User: One arginine stands out on this surface of the target, a GAF domain-containing protein from Pseudomonadota. It sits in a loop, and the starting binder meets it with an acid, an amide and an aromatic ring. Here are the two chains.
Target: MNRTEDAGLGRLVATLTRPHEPAEMLREAAEVLGQRIGHRLFTVLLICANRADTVRVYSDNLDAYPVNRLKRMGVTPWGDEVIRAGETWIGRNDEDIAWAFPDHALIRSLGLASALSAPVVFDGKCLAVLNLQHEAGWYRPEHIPLAQQLAPLLIPDLMRLERAVDSGTAQA
Starting binder: NTDKEVKKIKVTVDGKEHTLLVIRDKQTGDLKIVLDNVLVLYHRAKPEDAGKTKTFTVKVDGKTFEIKVPLPKQ

Predicted structure:
Amino acid sequence: MNRTEDAGLGRLVATLTRPHEPAEMLREAAEVLGQRIGHRLFTVLLICANRADTVRVYSDNLDAYPVNRLKRMGVTPWGDEVIRAGETWIGRNDEDIAWAFPDHALIRSLGLASALSAPVVFDGKCLAVLNLQHEAGWYRPEHIPLAQQLAPLLIPDLMRLERAVDSGTAQA
Amino acid sequence: NTDKEVKKIKVTVDGKEHTLLVIRDKQTGDLKIVLDNVLVLYHRAKPEDAGKTKTFTVKVDGKTFEIKVPLPKQ
């Protein structure tokens, strides 16, 4: 039994099963991912109930990455891979970051040049994306299994947050 | 940051301090409540709410707080 791996998941399971608020689960997920994988920036992007809008519901750098207004989901290659196809993605350098993220200049200004995007998938639907960012070359394929093991533990609380976000009817 | 109005509220529960941000989007009238680093409420502006004061509840470490927000007229 891997004691470190059990302790991180065990913390999340313990919080999940007792009375708690969604914010608690997201903050604990940020801590566990930071301890086990590492991140200098961690954000959570929620897919709204209308399935057309997104909103950032967590950020550990509110100055650079505040909670945003609802945004209509565009069609991007990153979105096709991560959100639509449900694939975990790694960007290794500045070029990958520029491919994935329109705000890549801001990311670079923070000294960040790699990313791991892990979709939280429930019943074939992407509910949210966990975005971890760090210095160049930080994320590797062996980080993917832990992010994928942790992500389902967040499903109930992400659904609670989805209900707390009034996204309305999908708009053109 | 001229397209947002931000009110910061500090609350203490069992000796632990938390920060609530109540954020109004000036362009849409939408209201957000952020507890520490987490968005915990997003209320879309609606015509029937114009000019009213709405009460939102937020739980912080098991304690419920009421936040009264006057909503803009249309």
What surrounds that arginine?

Model: It is the target's Arg69. Next to it runs a strand, Val55 to Ser59, with helix residues Ala23 and Leu26 on one side and the loop from Val165 to Gly168 on the other. The binder, a small 74-residue protein, lays strands and loops across all of this. Everything here, structures and binding effects alike, is computed; nothing has been measured in a laboratory.

User: Start with V34I. Could you give me your verdict: a help, a hindrance, or neither for binding the target?

Model: A hindrance, and a large one by prediction. Val34 lies on the binder's third strand and packs against the target's Val67. Isoleucine is just as greasy but slightly larger, and with it the model no longer settles on a placement it trusts. The extra bulk may be more than this spot accepts. The running best remains the starting design.

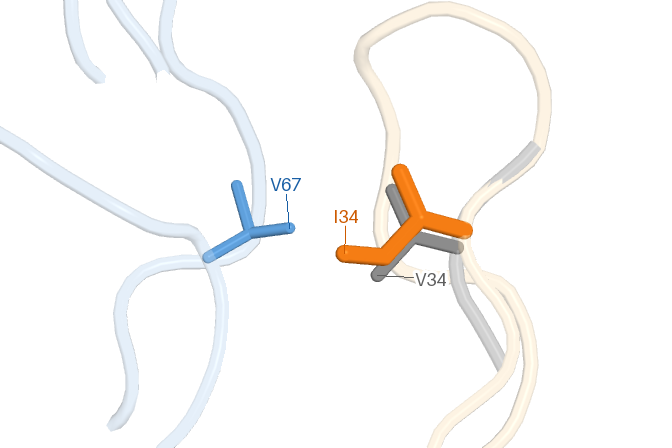
V34I in close-up, with the old side chain in gray, the new one in orange and the target's Val67 in blue. In every panel, a dashed line is a polar contact in that particular model; the text counts only contacts that most of the models share.

User: Judge the H43Y variant: does predicted binding to the target drop?

Model: Yes, it drops a long way. His43, on the fourth strand, only grazes the target's Asp166, so there is little contact to lose. Tyrosine brings a larger aromatic ring, and no reliable placement emerges. The contacts don't explain so large a fall. The starting design stays in place.

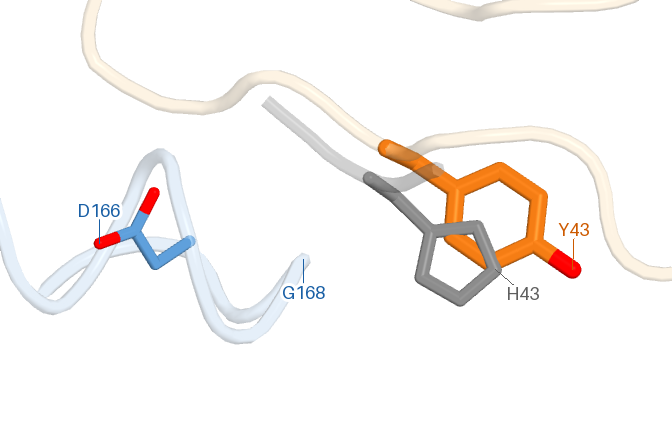
H43Y in close-up, with the target's Asp166 and Gly168.

User: Tell me what N37D does to affinity for the target.

Model: It lowers it sharply, according to the predictions. Asn37 sits in a loop and is busy: it packs on the target's Tyr58, its side chain hydrogen-bonds to the backbone of Ser59, and its own backbone pairs with Ser59 as well. Aspartate is nearly the same size but trades a neutral amide for a negative charge, and the modelled complex loses its definition. The likely reason is that the amide itself matters here. The substitution is dropped.

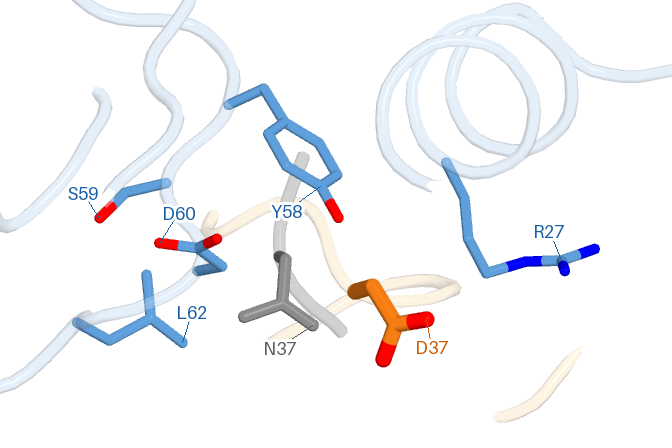
N37D in close-up, with the target's Arg27, Tyr58, Ser59, Asp60 and Leu62.

User: How does D3N look for binding?

Model: Poor; predicted binding deteriorates badly. Asp3, in a loop near the start of the binder, makes only slight contact with the target's Arg69. Asparagine keeps the size and removes the negative charge, and the binder can no longer be placed with any certainty. Losing an acid close to an arginine may contribute, though so faint a contact hardly accounts for the whole effect. Asp3 stays.

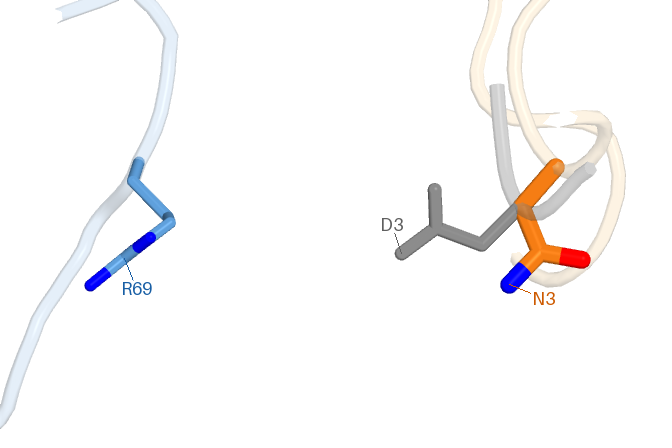
D3N in close-up, with the target's Arg69.

User: What is the net effect on binding when the running best is altered to give the D25Q variant?

Model: A net loss in predicted binding, and a large one. Asp25, on the second strand, forms a salt bridge with the target's Arg69. Glutamine is polar but uncharged, so it cannot replace that bridge, and it finds no lasting partner on the target. Elsewhere, the binder's Arg44 stops packing on Ser167, and the binder's Asp61 comes near the target's Glu24, acid beside acid. The lost charge pairing is the most plausible cause. Asp25 is kept.

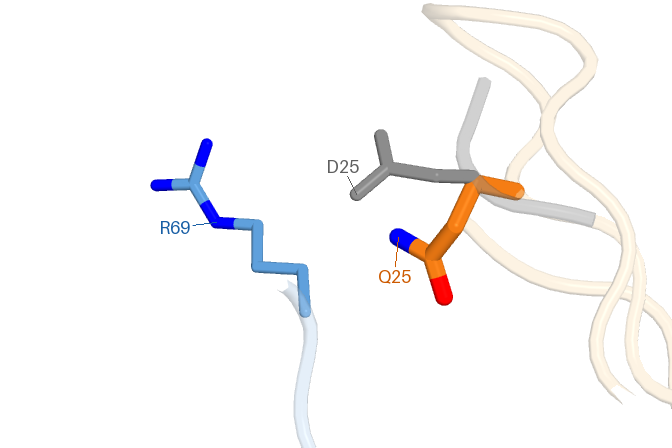
D25Q in close-up, with the target's Arg69.

User: Does the D36Q variant retain less affinity for the target than the running best?

Model: Yes, it retains far less, as modelled. Asp36 is a loop residue that forms a salt bridge with another of the target's arginines, Arg27. Glutamine again offers polarity without charge, and this time the model gives no dependable arrangement at all. The loss of an acid facing a basic residue probably counts against it. The running best is still the starting design.

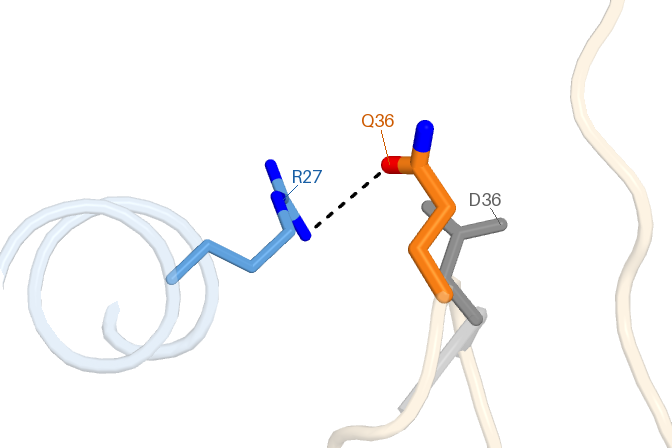
D36Q in close-up, with the target's Arg27.

User: Back to the loop asparagine, now as N37L. A help, a hindrance, or neither?

Model: A hindrance, again with a large predicted loss. Leucine is close to asparagine in size but greasy, so it could still pack on the target's Tyr58 in principle, yet it has no polar group to bond with the backbone of Ser59. No trustworthy complex results. Aspartate and leucine differ in almost everything except that both lack the amide, which supports the inference that the amide is what this position needs.

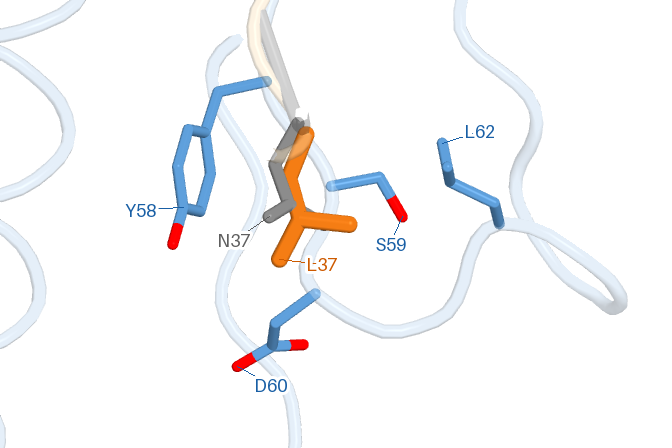
N37L in close-up, with the target's Tyr58, Ser59, Asp60 and Leu62.

User: Judge the L39F variant: does predicted binding drop?

Model: Yes, it drops heavily. Leu39, on the fourth strand, packs against three of the target's valines, Val55, Val57 and Val67, while its backbone hydrogen-bonds with Val57. Phenylalanine is also hydrophobic, but it is bulkier and flat, and the model cannot fix the binder on the surface with it. The ring is probably too large for the space among those valines. Leu39 is retained.

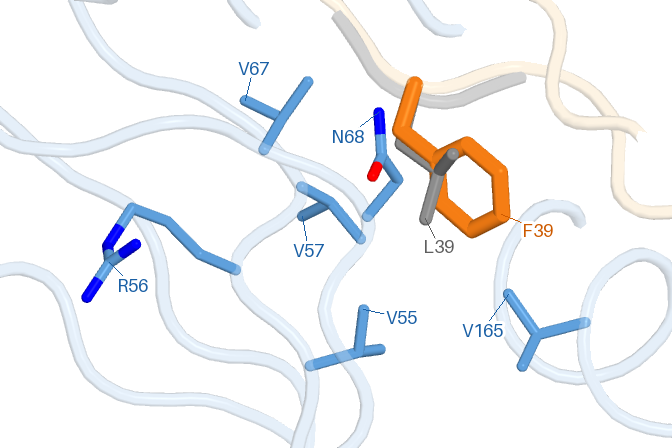
L39F in close-up, with the target's Val55, Arg56, Val57, Val67, Asn68 and Val165.

User: Tell me what Q27N does to affinity for the target.

Model: It lowers it by a wide margin in the predictions. Gln27, in a loop, hydrogen-bonds to the target's Arg69. Asparagine carries the same amide on a shorter side chain, and the variant yields no clear binding arrangement. The shorter side chain may fail to reach the arginine, but with no reliable model to inspect, that is only an inference. Gln27 stays.

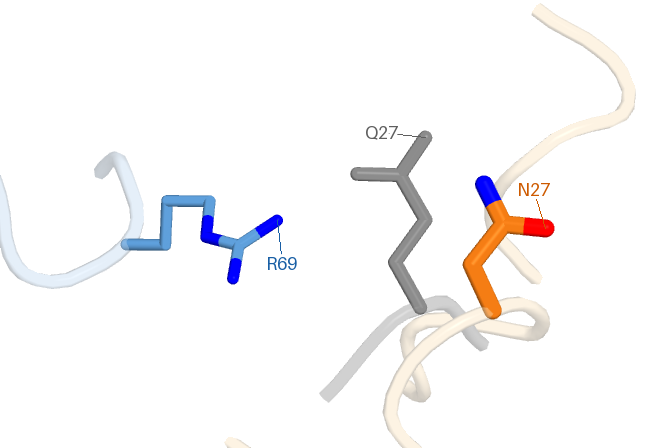
Q27N in close-up, with the target's Arg69.

User: How does D3Y look, with an aromatic ring at that early loop position?

Model: Poor; predicted binding worsens plainly, though less drastically than with asparagine there. The tyrosine does find a partner, packing on the target's Pro66. Around it, the binder's Leu35 gains packing on Ala23, Tyr42 on Thr169, and Arg44 a backbone hydrogen bond with Gly168. Against that, Tyr42 gives up its backbone hydrogen bonds with Ala164 and Asp166, and Arg44 no longer packs on Asp166. One reading is that the new contact costs more than it brings. Asp3 is kept.

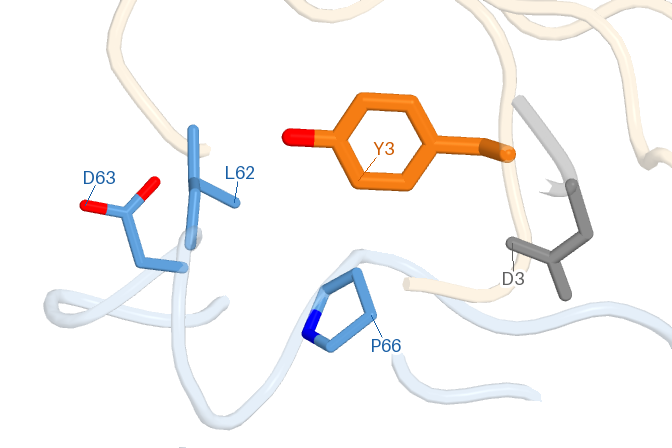
D3Y in close-up, the old binder laid onto the new pose, with the target's Leu62, Asp63 and Pro66.

User: What is the net effect on binding when Leu39 is trimmed, giving the L39V variant?

Model: A net loss, and a large one by prediction. Valine is hydrophobic too, but smaller, so it has less to offer the target's Val55, Val57 and Val67. The modelled complex becomes uncertain. Both the larger phenylalanine and the smaller valine fare badly, which suggests that leucine's size suits this spot. Leucine remains in the running best.

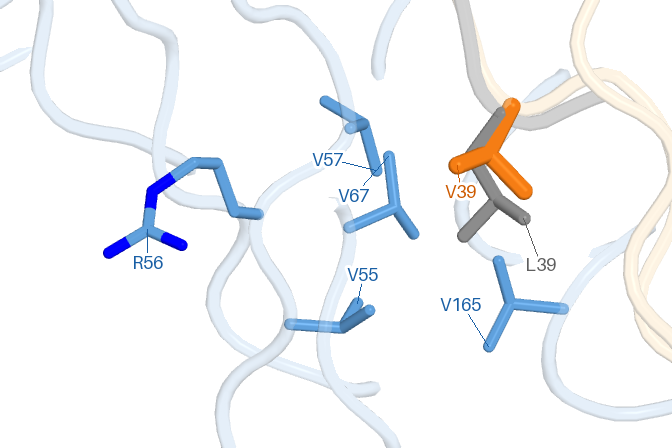
L39V in close-up, with the target's Val55, Arg56, Val57, Val67 and Val165.

User: Does the L35A variant retain less affinity for the target than the running best?

Model: Yes, it is predicted to retain less, by a plain margin. Leu35, on the third strand, has only marginal contact with the target's Ala23, and the much smaller alanine has no steady contact at all. The binder's Arg44 also loses its packing on Ser167, and Asp61 again sits close to the target's Glu24. Less hydrophobic surface is a plausible cause, but the direct contact is too slight to settle it. Leu35 stays.

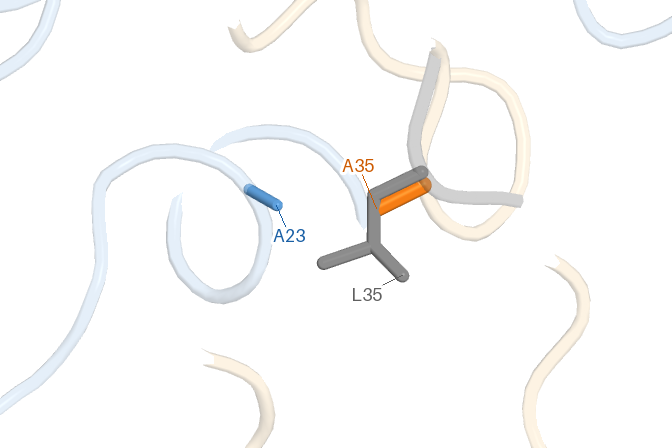
L35A in close-up, with the target's Ala23.

User: Could an acid facing the arginine work from the fourth strand? Give me your verdict on Y42E.

Model: A hindrance, with a plain predicted loss. Tyr42 packs on the target's Arg69, Leu70 and Val165, its side chain hydrogen-bonds to the backbone of Leu70, and its backbone pairs with Ala164 and Asp166. Glutamate does gain a salt bridge with Arg69 and keeps contact with Val165 and Asp166, but the links to Leu70 and Ala164 go. The binder's Arg44 also stops packing on Asp166 and Ser167, and Lys46 loses its salt bridge with Asp166. The new charge pair apparently doesn't make up for the aromatic ring. Tyr42 is kept.

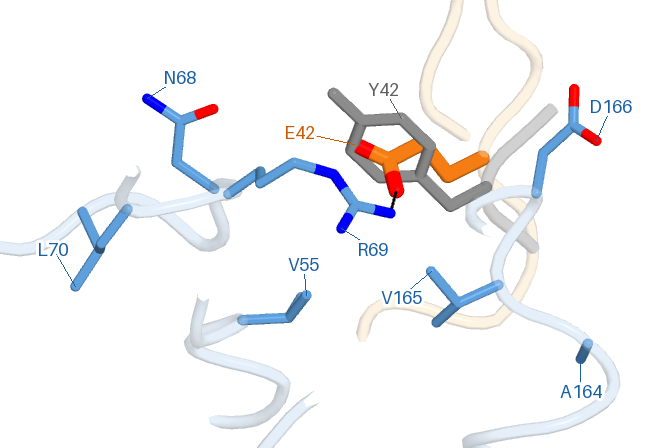
Y42E in close-up, with the target's Val55, Asn68, Arg69, Leu70, Ala164, Val165 and Asp166.

User: Judge the V38S variant: does predicted binding drop?

Model: No, it climbs, by a plain margin. Val38, on the fourth strand, packs on the target's Ala23, Leu26 and Tyr58. Serine is smaller and polar, and touches only Ala23. On contacts alone this looks like a loss, so they don't explain the gain. Asp61 also sits near the target's Glu24 here, so that pairing of like charges need not spoil a design. V38S is carried forward, and the running best now has Ser38.

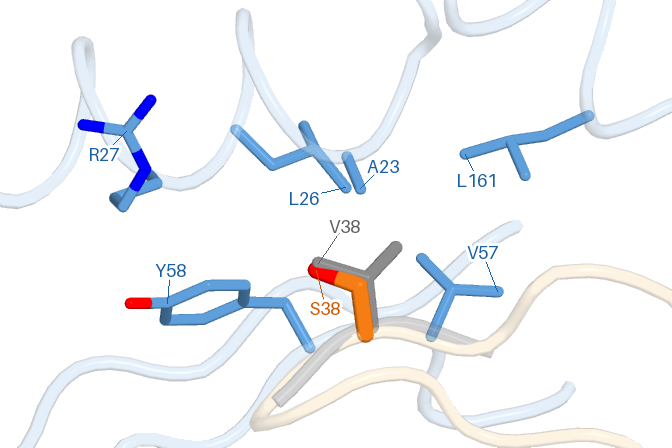
V38S in close-up, with the target's Ala23, Leu26, Arg27, Val57, Tyr58 and Leu161.

User: On that new background, tell me what Y42L does to affinity for the target.

Model: It lowers it greatly, by prediction. In the running best, Tyr42 packs on the target's Arg69, Leu70 and Val165 and forms backbone hydrogen bonds with Ala164 and Asp166. Leucine keeps only the packing on Val165. The whole binder shifts, and Gln27 loses its hydrogen bond to Arg69. Neither a charged nor a greasy replacement serves here, which suggests that the broad aromatic side chain matters. The running best keeps Tyr42 and Ser38.

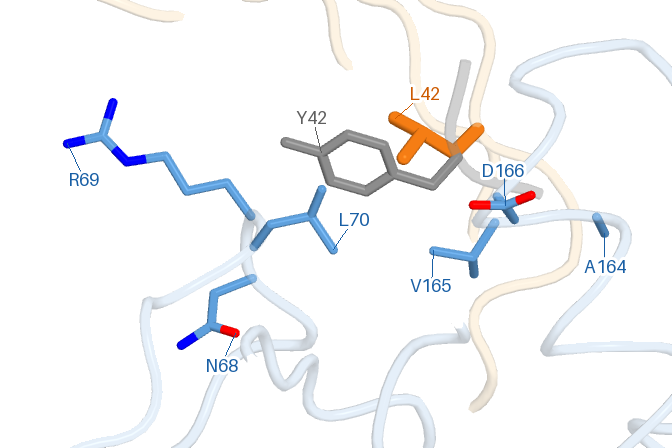
Y42L in close-up, with the target's Asn68, Arg69, Leu70, Ala164, Val165 and Asp166.

User: How does K32P look for binding?

Model: Poor; predicted binding falls steeply. Lys32, on the third strand, packs on the target's Asn68, and its side chain hydrogen-bonds to the backbone of Val67. With proline, the model commits to no particular arrangement. Proline's rigid ring fits poorly within a strand, so the binder's own shape may suffer. Lys32 stays for now.

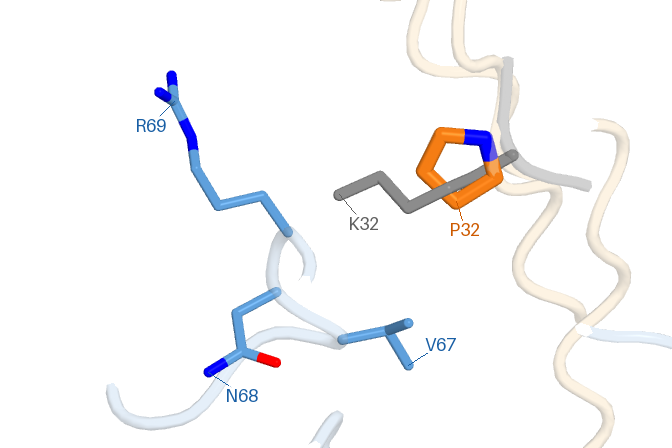
K32P in close-up, the variant laid onto the earlier design's pose, with the target's Val67, Asn68 and Arg69.

User: What is the net effect on binding when the same lysine becomes alanine, as K32A?

Model: A net gain in predicted binding, of plain size. Alanine gives up the hydrogen bond to the backbone of the target's Val67 but still packs on Asn68. Elsewhere, the binder's Ile23 packs on Asn68 and Leu39 on Val55. There are costs: Gln27 loses its hydrogen bond to Arg69, and the binder's Lys4 now sits near that arginine, positive beside positive. The added hydrophobic packing may outweigh these, though the contacts don't prove it. K32A joins V38S in the running best.

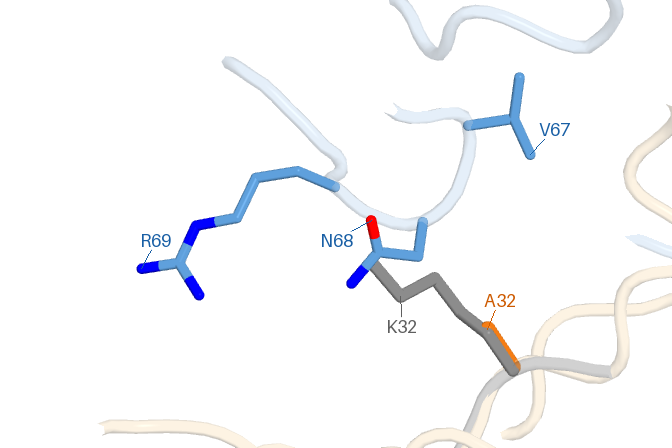
K32A in close-up, with the target's Val67, Asn68 and Arg69.

User: Which design is the overall best, and how does it compare with the start?

Model: It is the starting binder with V38S and K32A, and it is predicted to bind far better than the start.
Best design: NTDKEVKKIKVTVDGKEHTLLVIRDKQTGDLAIVLDNSLVLYHRAKPEDAGKTKTFTVKVDGKTFEIKVPLPKQ

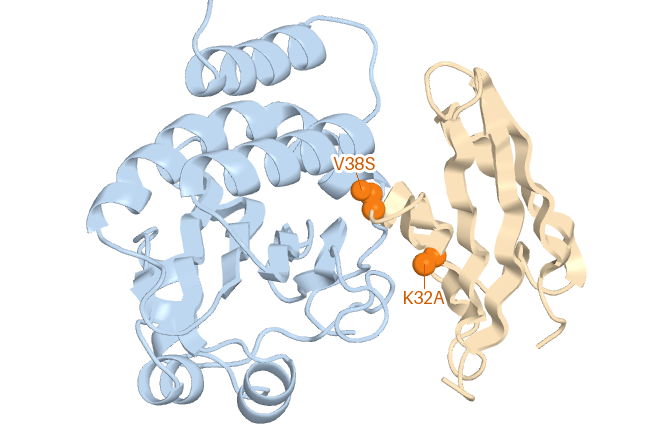
The whole final complex, with the target in pale blue, the binder in pale orange and the side chains that differ from the start as orange spheres.

User: So what does this target want from a binder?

Model: The predictions favor a close-fitting greasy center with specific polar partners around it. Leu39 belongs among the target's valines, where both a larger and a smaller side chain do badly. Val34, against Val67, is best left alone, since even isoleucine hurts. Tyr42 should stay a tyrosine beside Leu70 and Val165; neither an acid nor leucine replaces it. Asn37 needs its amide next to Tyr58 and Ser59.

Around the edge, the predictions favor keeping acids at positions 25 and 36, where glutamine costs a great deal. Some doubt remains, because the final design no longer shows their salt bridges with the target's Arg69 and Arg27. Gln27 is similar: shortening it hurts the starting design, yet the final one does without its bond to Arg69. Asp3, Leu35 and His43 touch the target little, but every replacement tried there lowers predicted binding, so a faint contact is no license to change a residue.

Small side chains are favored at two places: serine at 38, near Ala23, and alanine at 32, near Asn68. Proline at 32 is one to avoid. Both gains come with lost contacts, a reminder that counting contacts is not enough to foresee the outcome.